A phenylalanine on a helix of the S4 domain-containing protein YaaA, from the Terrabacteria group, offers its ring to a nanobody. Beside it runs a strand that leads to the end of the target chain. The structures and outcomes that follow come from a prediction model, and real binding may differ.

Target sequence: MEKITTEYITLQQFLKFSGIAQTGGEAKIFVKEKEIYVNDEKENRRGRKLYPGDKVKVDGKTFEVL

Starting nanobody: EVQLAESGGGLVEPGGSLRLSCAASGRFRRILTMGWGRQAPGKQRELVATIDSGGSTNYVDSVKGRFTISRDNAKNTVYLQMNSLKPEDTAVYYCNALFEVSPDIEAFSWGQGTQVTVSS

This is the structural model for those sequences.
């Protein structure tokens, strides 16, 4: 197995992977327009780093980063 | 609780092919979306391809026509067929998955990654 480094993903990457946003441009807009919370704090930066243990609330759902 | 195990990375010449696999295991109700991301040295991680539970796919423009994502729901496994590889594809490739844990809770996870090196 090759050396592997994983630490976080960004909110933008999460929004795209989950299907909430289709593009980085949509993700940029959605962090401003949607009520997105990370660890119960409103988040409006698409570059926010999400680490294991973080929780994202968006579109009425809670997502846990493992 | 949940594990993602990548395999299939390696060293390949430009123009060559590799097939990545990732199996999901652990405690979850079902897998919603599976996919692949990659991180090249000195660069930010980027999403490469996704496939949802209904089979709908998305790709980053730089891999369209060369990479194909697929999944085997019976095995909880996602694959990435990488053809016509270029040096620019060199990166650690990470399996990503979105799980339903309970009706109101979803979880996102990624694997440890597998190195893909494209060099002559």
């Amino acid at each position: 197995m090759e050396k592997i480094t994983t630490e976080y993903i960004t909110l933008q990457q999460f929004l795209k992977f989950s299907g909430i946003a289709q593009t980085g441009g949509e993700a940029k807009i959605f962090v401003k327009e949607k009520e997105i919370y990370v660890n119960d704090e409103k988040e409006n930066r698409r570059g926010r780093k999400l680490y294991p243990g973080d929780k994202v609330k968006v579109d009425g759902k809670t997502f846990e980063v493992l | 609780e949940v594990q993602l195990a990548e395999s299939g990375g390696g060293l390949v010449e430009p123009g060559g092919s590799l097939r990545l696999s990732c199996a999901a295991s652990g405690r979850f109700r079902r897998i919603l979306t599976m996919g692949w991301g990659r991180q090249a040295p000195g660069k930010q991680r980027e999403l490469v391809a996704t496939i949802d539970s209904g089979g709908s796919t998305n790709y980053v423009d730089s891999v369209k026509g060369r990479f194909t994502i697929s999944r085997d729901n019976a095995k909880n496994t996602v694959y990435l067929q990488m053809n016509s590889l270029k040096p620019e594809d060199t990166a650690v490739y990470y399996c990503n998955a979105l799980f339903e844990v309970s009706p109101d809770i979803e979880a996102f996870s990624w694997g440890q990654g597998t190195q893909v090196t494209v060099s002559s």

Residues are numbered sequentially along each chain, not by an antibody scheme. The target's ring, Phe17, meets the nanobody's Thr33 in CDR1, Leu47 in the framework, Thr50 in CDR2, and Asn96, Leu98 and Phe108 in CDR3. The backbone of CDR3 also hydrogen-bonds to the target's Thr62, Glu64 and Leu66, while framework Trp110 lies against target residues including Tyr8, Ile9, Pro52 and Val65. Each round mutates the incumbent, the best nanobody so far.

Round 1 tries Gly35→Val + Ser109→Ile and draws level with the incumbent, which stays. Valine in CDR1 reaches the target's Phe17, which glycine only grazed, but the nanobody's Thr33 and Thr50 lose that ring. In CDR3, isoleucine meets the target's Leu66 as serine did. Contacts seem to be traded without net gain.

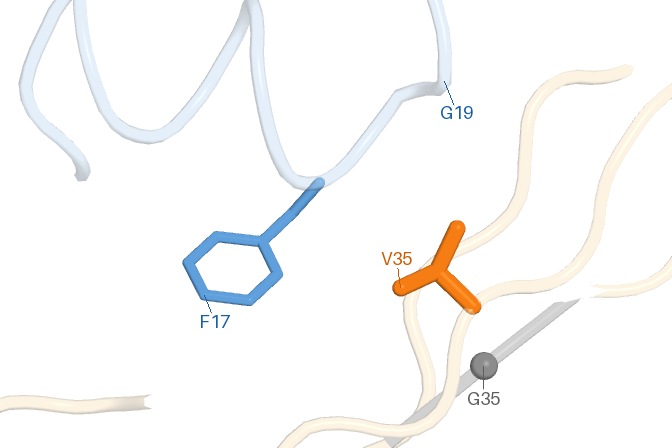
Gly35→Val near the target's Phe17 and Gly19, with the old side chain in gray, the new one in orange and target residues in blue. Here and below, any dashes link polar atoms that lie close in one sampled model; only those that persist from model to model count as bonds in the text.

Thr33→Ser + Gly35→Glu, in round 2, is far inferior by the score, and the model cannot place the nanobody reliably. Serine lacks the methyl group of the threonine that lay against the target's Phe17, and glutamate brings a charge toward the same nonpolar ring. Either could be responsible.

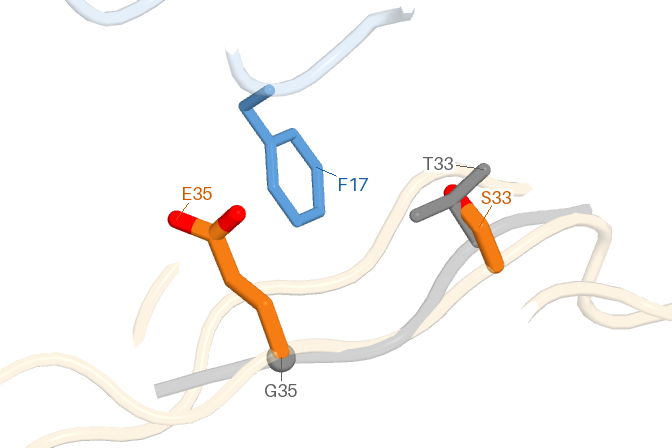
Gly35→Glu and Thr33→Ser with the target's Phe17.

Round 3, Leu98→Phe + Phe108→Ala, gives an inferior design whose position is uncertain. Leu98 fitted against the target's Phe17, Ser18 and Phe63, and Phe108 against Ile9, Phe14 and Phe17. A new ring at 98 apparently cannot stand in for the one removed at 108, and may itself crowd the site.

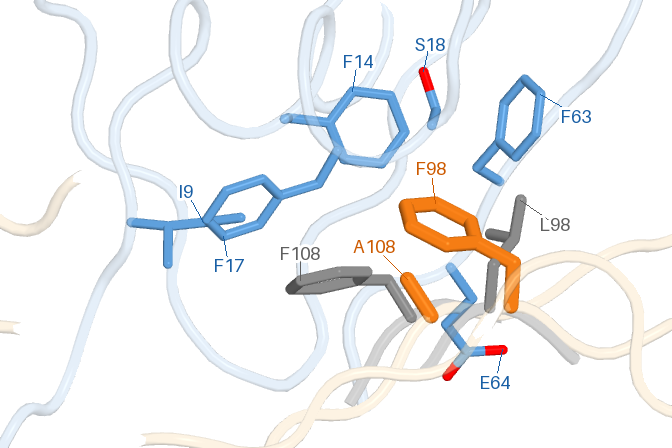
Phe108→Ala and Leu98→Phe with the target's Ile9, Phe14, Phe17, Ser18, Phe63 and Glu64.

With Thr33→Val + Phe108→Ala, round 4 is far inferior. No dependable complex emerges. Valine keeps the shape of threonine, so the likelier cause is alanine leaving the target's hydrophobic patch uncovered, though the mutations are not tested separately.

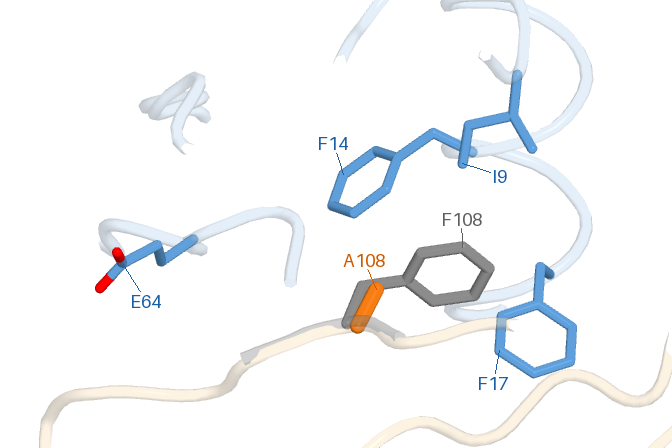
Phe108→Ala with the target's Ile9, Phe14, Phe17 and Glu64.

Round 5 introduces Leu98→Pro + Phe108→Thr and proves far inferior by the score. The binding mode is unresolved. Both side chains that met the target's Phe17 become smaller, and proline also removes a backbone NH and constrains the base of CDR3.

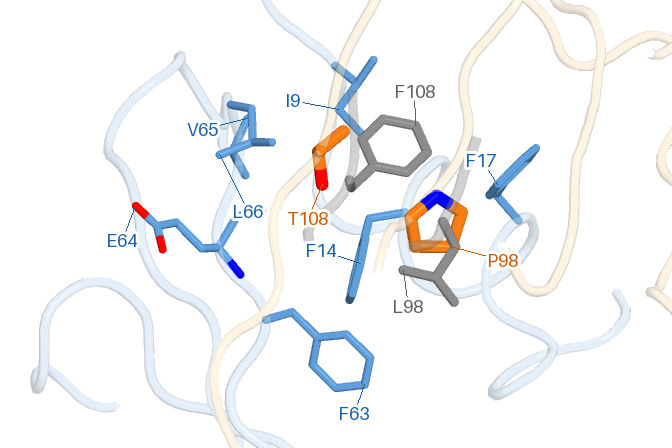
Phe108→Thr and Leu98→Pro, laid onto the earlier design's pose, near the target's Ile9, Phe14, Phe17 and Phe63 to Leu66.

In round 6, Gly35→Arg + Asp104→Glu is far inferior, with no trustworthy placement. Asp104 in CDR3 only brushed the target's Thr62, and glutamate keeps its charge, so suspicion falls on arginine. The space beside the target's Phe17 accepted valine at 35 but may not suit a long, charged side chain.

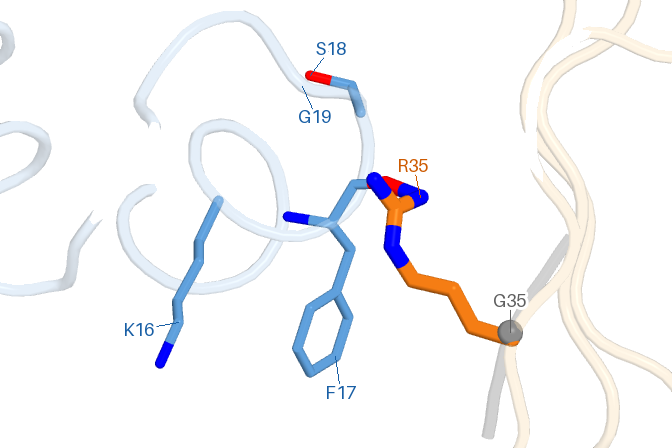
Gly35→Arg with the target's Lys16, Phe17, Ser18 and Gly19.

Asn96→Thr + Glu106→Pro makes round 7 inferior by the score. The model settles on no firm arrangement. Asn96 touched the target's Phe17, while Glu106 formed a salt bridge with Lys61 and paired its backbone with Thr62 and Glu64. Proline has no amide hydrogen to donate and could disrupt that pairing.

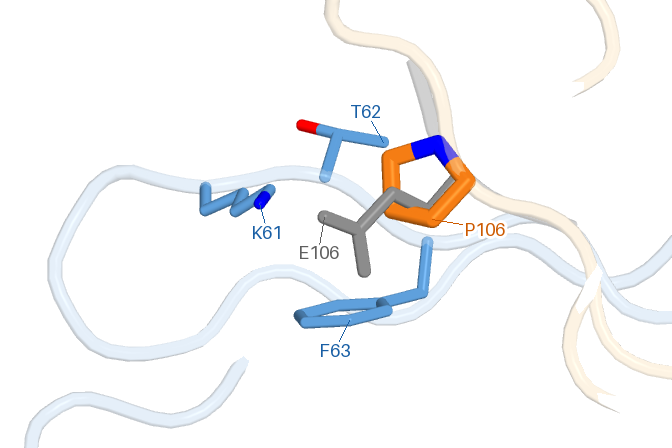
Glu106→Pro with the target's Lys61, Thr62 and Phe63.

Round 8 tests Leu98→Gln + Phe108→Leu, which is far inferior. Again the docking is uncertain. Glutamine brings a polar amide toward the target's Phe17 and Phe63, and leucine, although hydrophobic, lacks the reach and flat face of phenylalanine. The starting nanobody remains the incumbent.

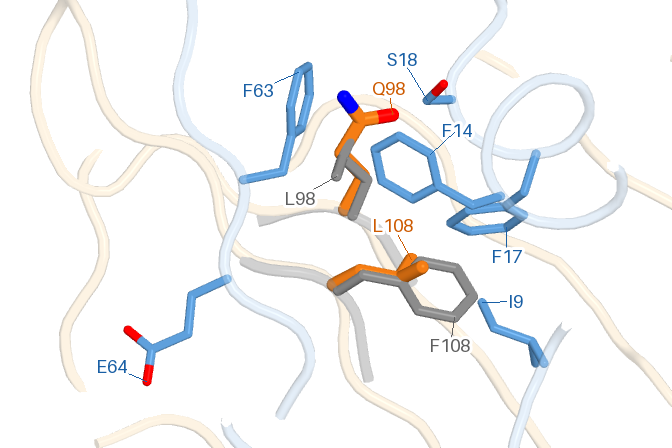
Phe108→Leu and Leu98→Gln with the target's Ile9, Phe14, Phe17, Ser18, Phe63 and Glu64.

Phe99→Trp + Asp104→His, in round 9, is superior by the score and becomes the incumbent. In CDR3, the larger ring at 99 reaches the target's Leu66, where phenylalanine had no lasting contact, and His104 extends the backbone pairing with Thr62. Framework Arg45 gains a salt bridge to the target's Glu7, although the nanobody's Phe108 loses Phe14. Firmer contact at both ends of the strand plausibly explains the gain.

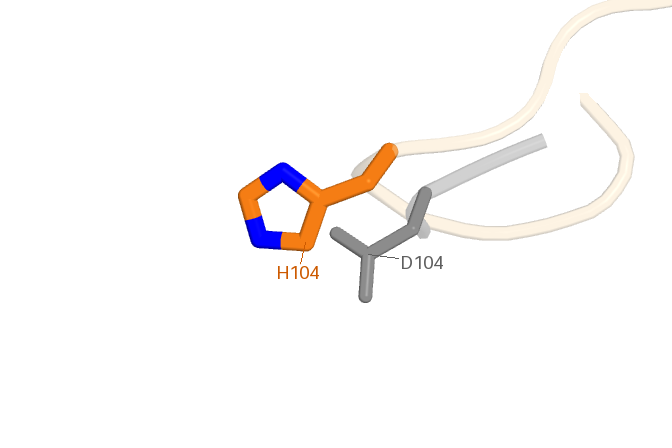
Asp104→His, with no target residue close enough to be drawn.

Round 10 adds Met34→Glu + Ile105→Pro, and the result is inferior. Position 34 in CDR1 stays at the fringe of the target's Phe17, while position 105 in CDR3 shifts from Glu64 to Thr62. The new contacts of Trp99 and His104 disappear, and Leu98 leaves Phe17. Proline may bend the loop out of line, or glutamate may disturb a position that normally faces the nanobody's core.

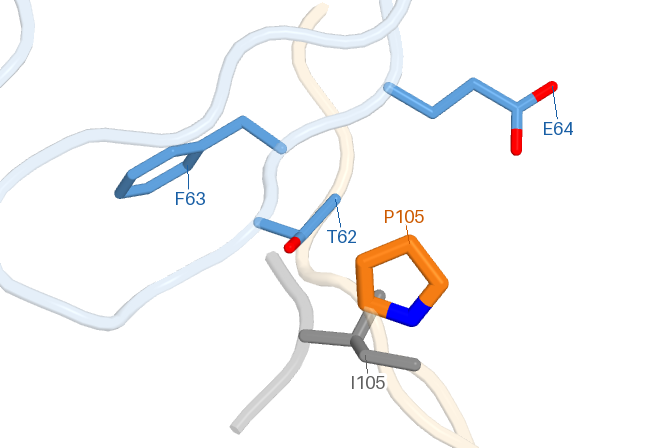
Ile105→Pro with the target's Thr62, Phe63 and Glu64.

For round 11, Asn96→Ser + Ala97→His is inferior by the score. Serine still touches the target's Phe17, and histidine, like alanine, hardly does. The loss appears farther away, where the nanobody's Trp110 parts from the target's Tyr8, Pro52 and Val65. Changes at the base of CDR3 may have shifted the framework beside it.

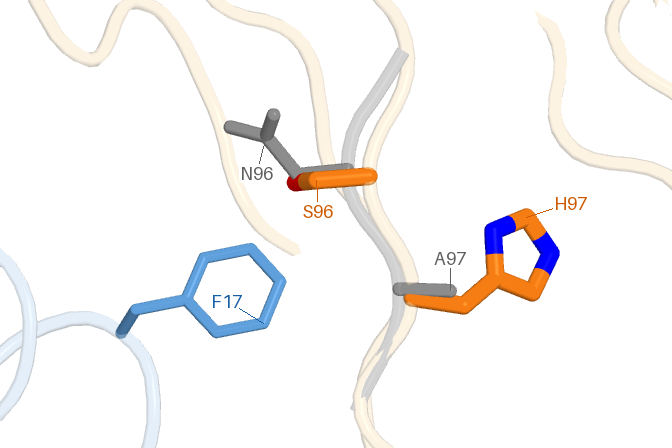
Asn96→Ser and Ala97→His with the target's Phe17.

Round 12 brings Ser56→Arg + Ala107→Arg, a superior design that takes over as incumbent. Arg107 keeps alanine's contact with the target's Leu66, lies along Glu64 and forms a salt bridge with it. His104 also gains a hydrogen bond to the target's Gly60 backbone. Position 56 in CDR2 makes no sustained contact before or after, so the charge pair at 107 is the more likely explanation.

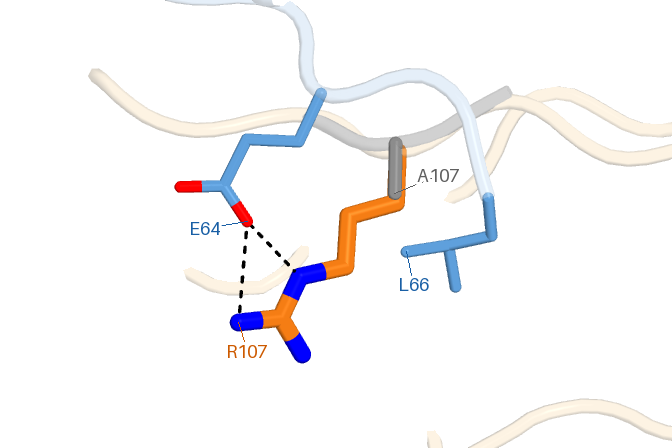
Ala107→Arg with the target's Glu64 and Leu66.

Asn58→Asp + Phe108→Trp leaves round 13 far inferior by the score, without a credible complex. Asn58 in CDR2 only skimmed the target's Gln22, whereas Phe108 sat against Ile9 and Phe17 and bonded through its backbone to Glu64 and Leu66. Tryptophan may be too large for that space, though the added negative charge could contribute.

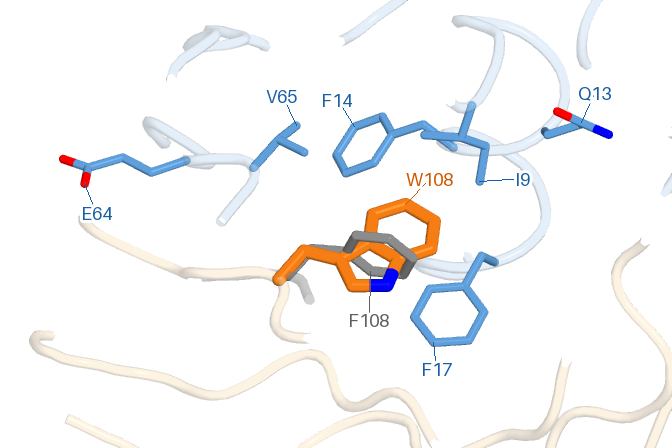
Phe108→Trp with the target's Ile9, Gln13, Phe14, Phe17, Glu64 and Val65.

In round 14, Ala97→Leu + His104→Thr is superior and is carried forward. Leucine remains marginal to the target's Phe17, and threonine keeps the backbone pairing with Thr62 while giving up the bond to Gly60. The nanobody's Arg107 also loses its packing against Glu64. The contacts do not explain the gain, although threonine's preference for extended backbone could help.

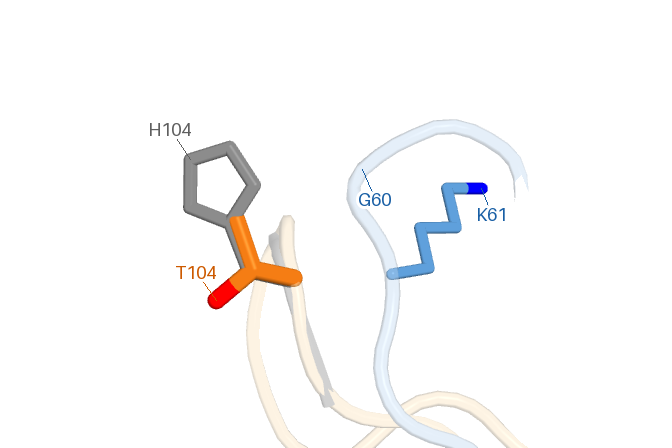
His104→Thr with the target's Gly60 and Lys61.

Round 15, Glu100→Ile + Glu106→Tyr, is about equal by the score, so the incumbent holds. Position 100 in CDR3 has no regular contact in either form. Tyrosine replaces the salt bridge to the target's Lys61 with packing, while keeping the contact with Phe63 and the backbone bonds to Thr62 and Glu64. The charge at 106 therefore seems dispensable.

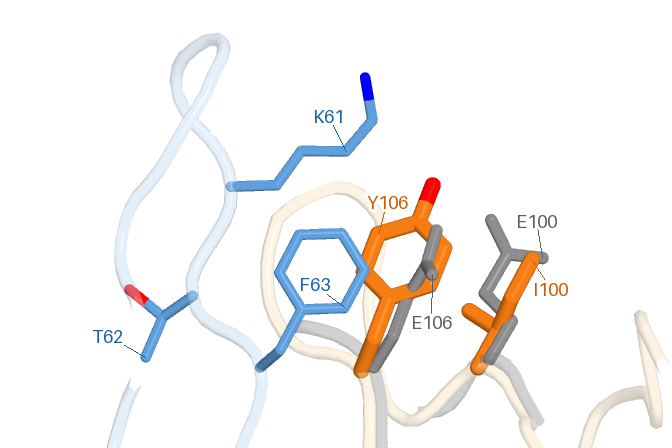
Glu106→Tyr and Glu100→Ile with the target's Lys61, Thr62 and Phe63.

Thr33→Ser + Arg107→His, in round 16, comes out far inferior. Serine loses threonine's contact with the target's Phe17. Histidine touches Glu64 and Leu66 but, being shorter and mostly neutral, makes no salt bridge, and the nanobody's Ile105 slips off Glu64. Both the helix and the strand lose contacts, so the cost cannot be assigned to one mutation.

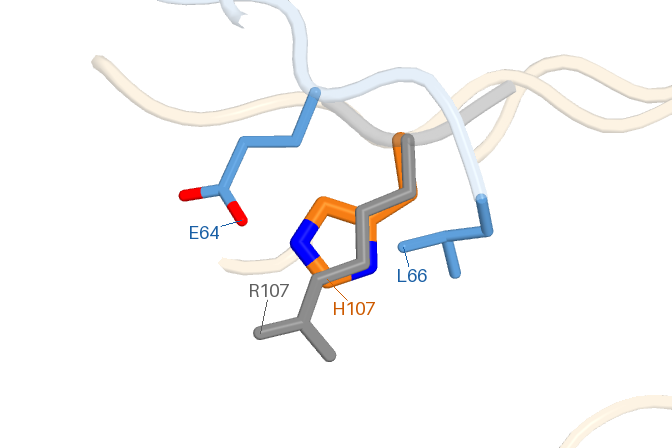
Arg107→His with the target's Glu64 and Leu66.

Round 17 tries Thr50→Val + Ser109→Tyr, which matches the incumbent without replacing it. Valine meets the target's Phe17 as threonine did, suggesting that the hydroxyl matters little. Tyrosine rests on the target's Leu66, which serine by now scarcely reaches, but the added contact brings no evident benefit.

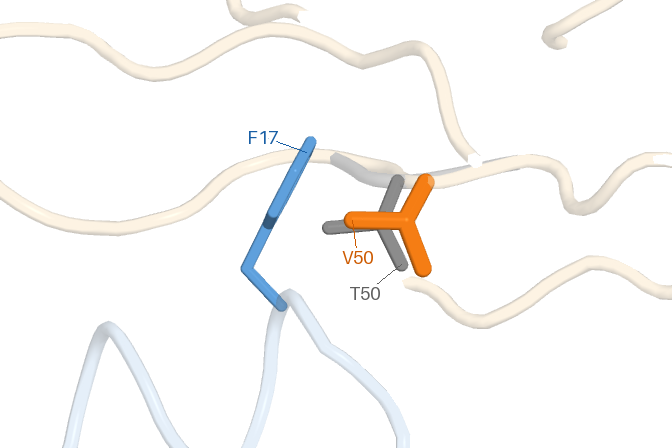
Thr50→Val with the target's Phe17.

In round 18, Glu106→Ser + Ser109→Tyr is superior by the score and becomes the incumbent. Serine gives up the salt bridge to the target's Lys61 but retains the contact with Phe63 and the backbone bonds to Thr62 and Glu64. Tyrosine again covers Leu66. Since it brought no gain alongside Val50, the advantage may come from Ser106 or from the combination.

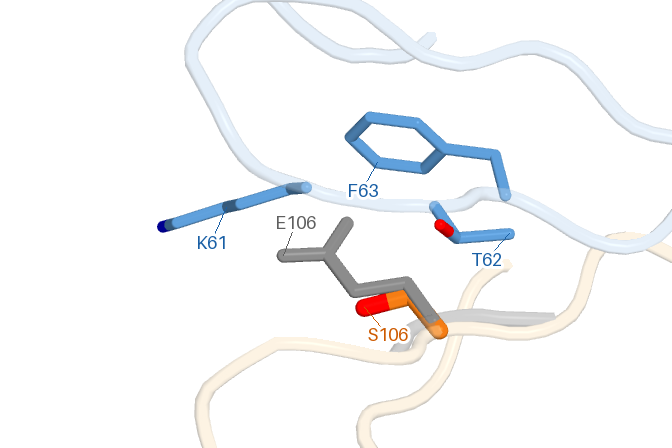
Glu106→Ser with the target's Lys61, Thr62 and Phe63.

This design is the best overall, far superior to the start by the score, with a confidently predicted interface. It carries Ser56→Arg + Ala97→Leu + Phe99→Trp + Asp104→Thr + Glu106→Ser + Ala107→Arg + Ser109→Tyr.

Final nanobody: EVQLAESGGGLVEPGGSLRLSCAASGRFRRILTMGWGRQAPGKQRELVATIDSGGRTNYVDSVKGRFTISRDNAKNTVYLQMNSLKPEDTAVYYCNLLWEVSPTISRFYWGQGTQVTVSS

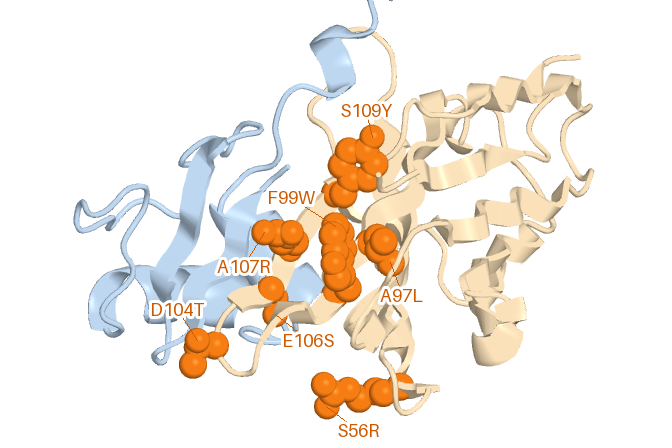
The final complex, with the target in pale blue, the nanobody in pale orange and side chains that differ from the start as orange spheres.

The predictions favor a binder that surrounds the target's Phe17 with closely fitting, uncharged side chains. Leu98 and Phe108 appear central, supported by Thr33, Leu47, Thr50 and Asn96, with framework Trp110 covering the neighboring patch around Ile9 and Val65. Every design that replaces Leu98, Phe108 or Thr33 fares worse, although each also carries another mutation.

Along the target's strand, the predictions favor CDR3 backbone pairing at 104, 106 and 108. Threonine suits 104 and serine suits 106, with no need for a salt bridge to the target's Lys61. Arginine at 107 complements the target's Glu64, and aromatic rings at 99 and 109 cover Leu66. The changes to avoid, on this computed evidence, are a charge at 35 beside Phe17, a smaller or larger side chain at 108, and proline at 98, 105 or 106.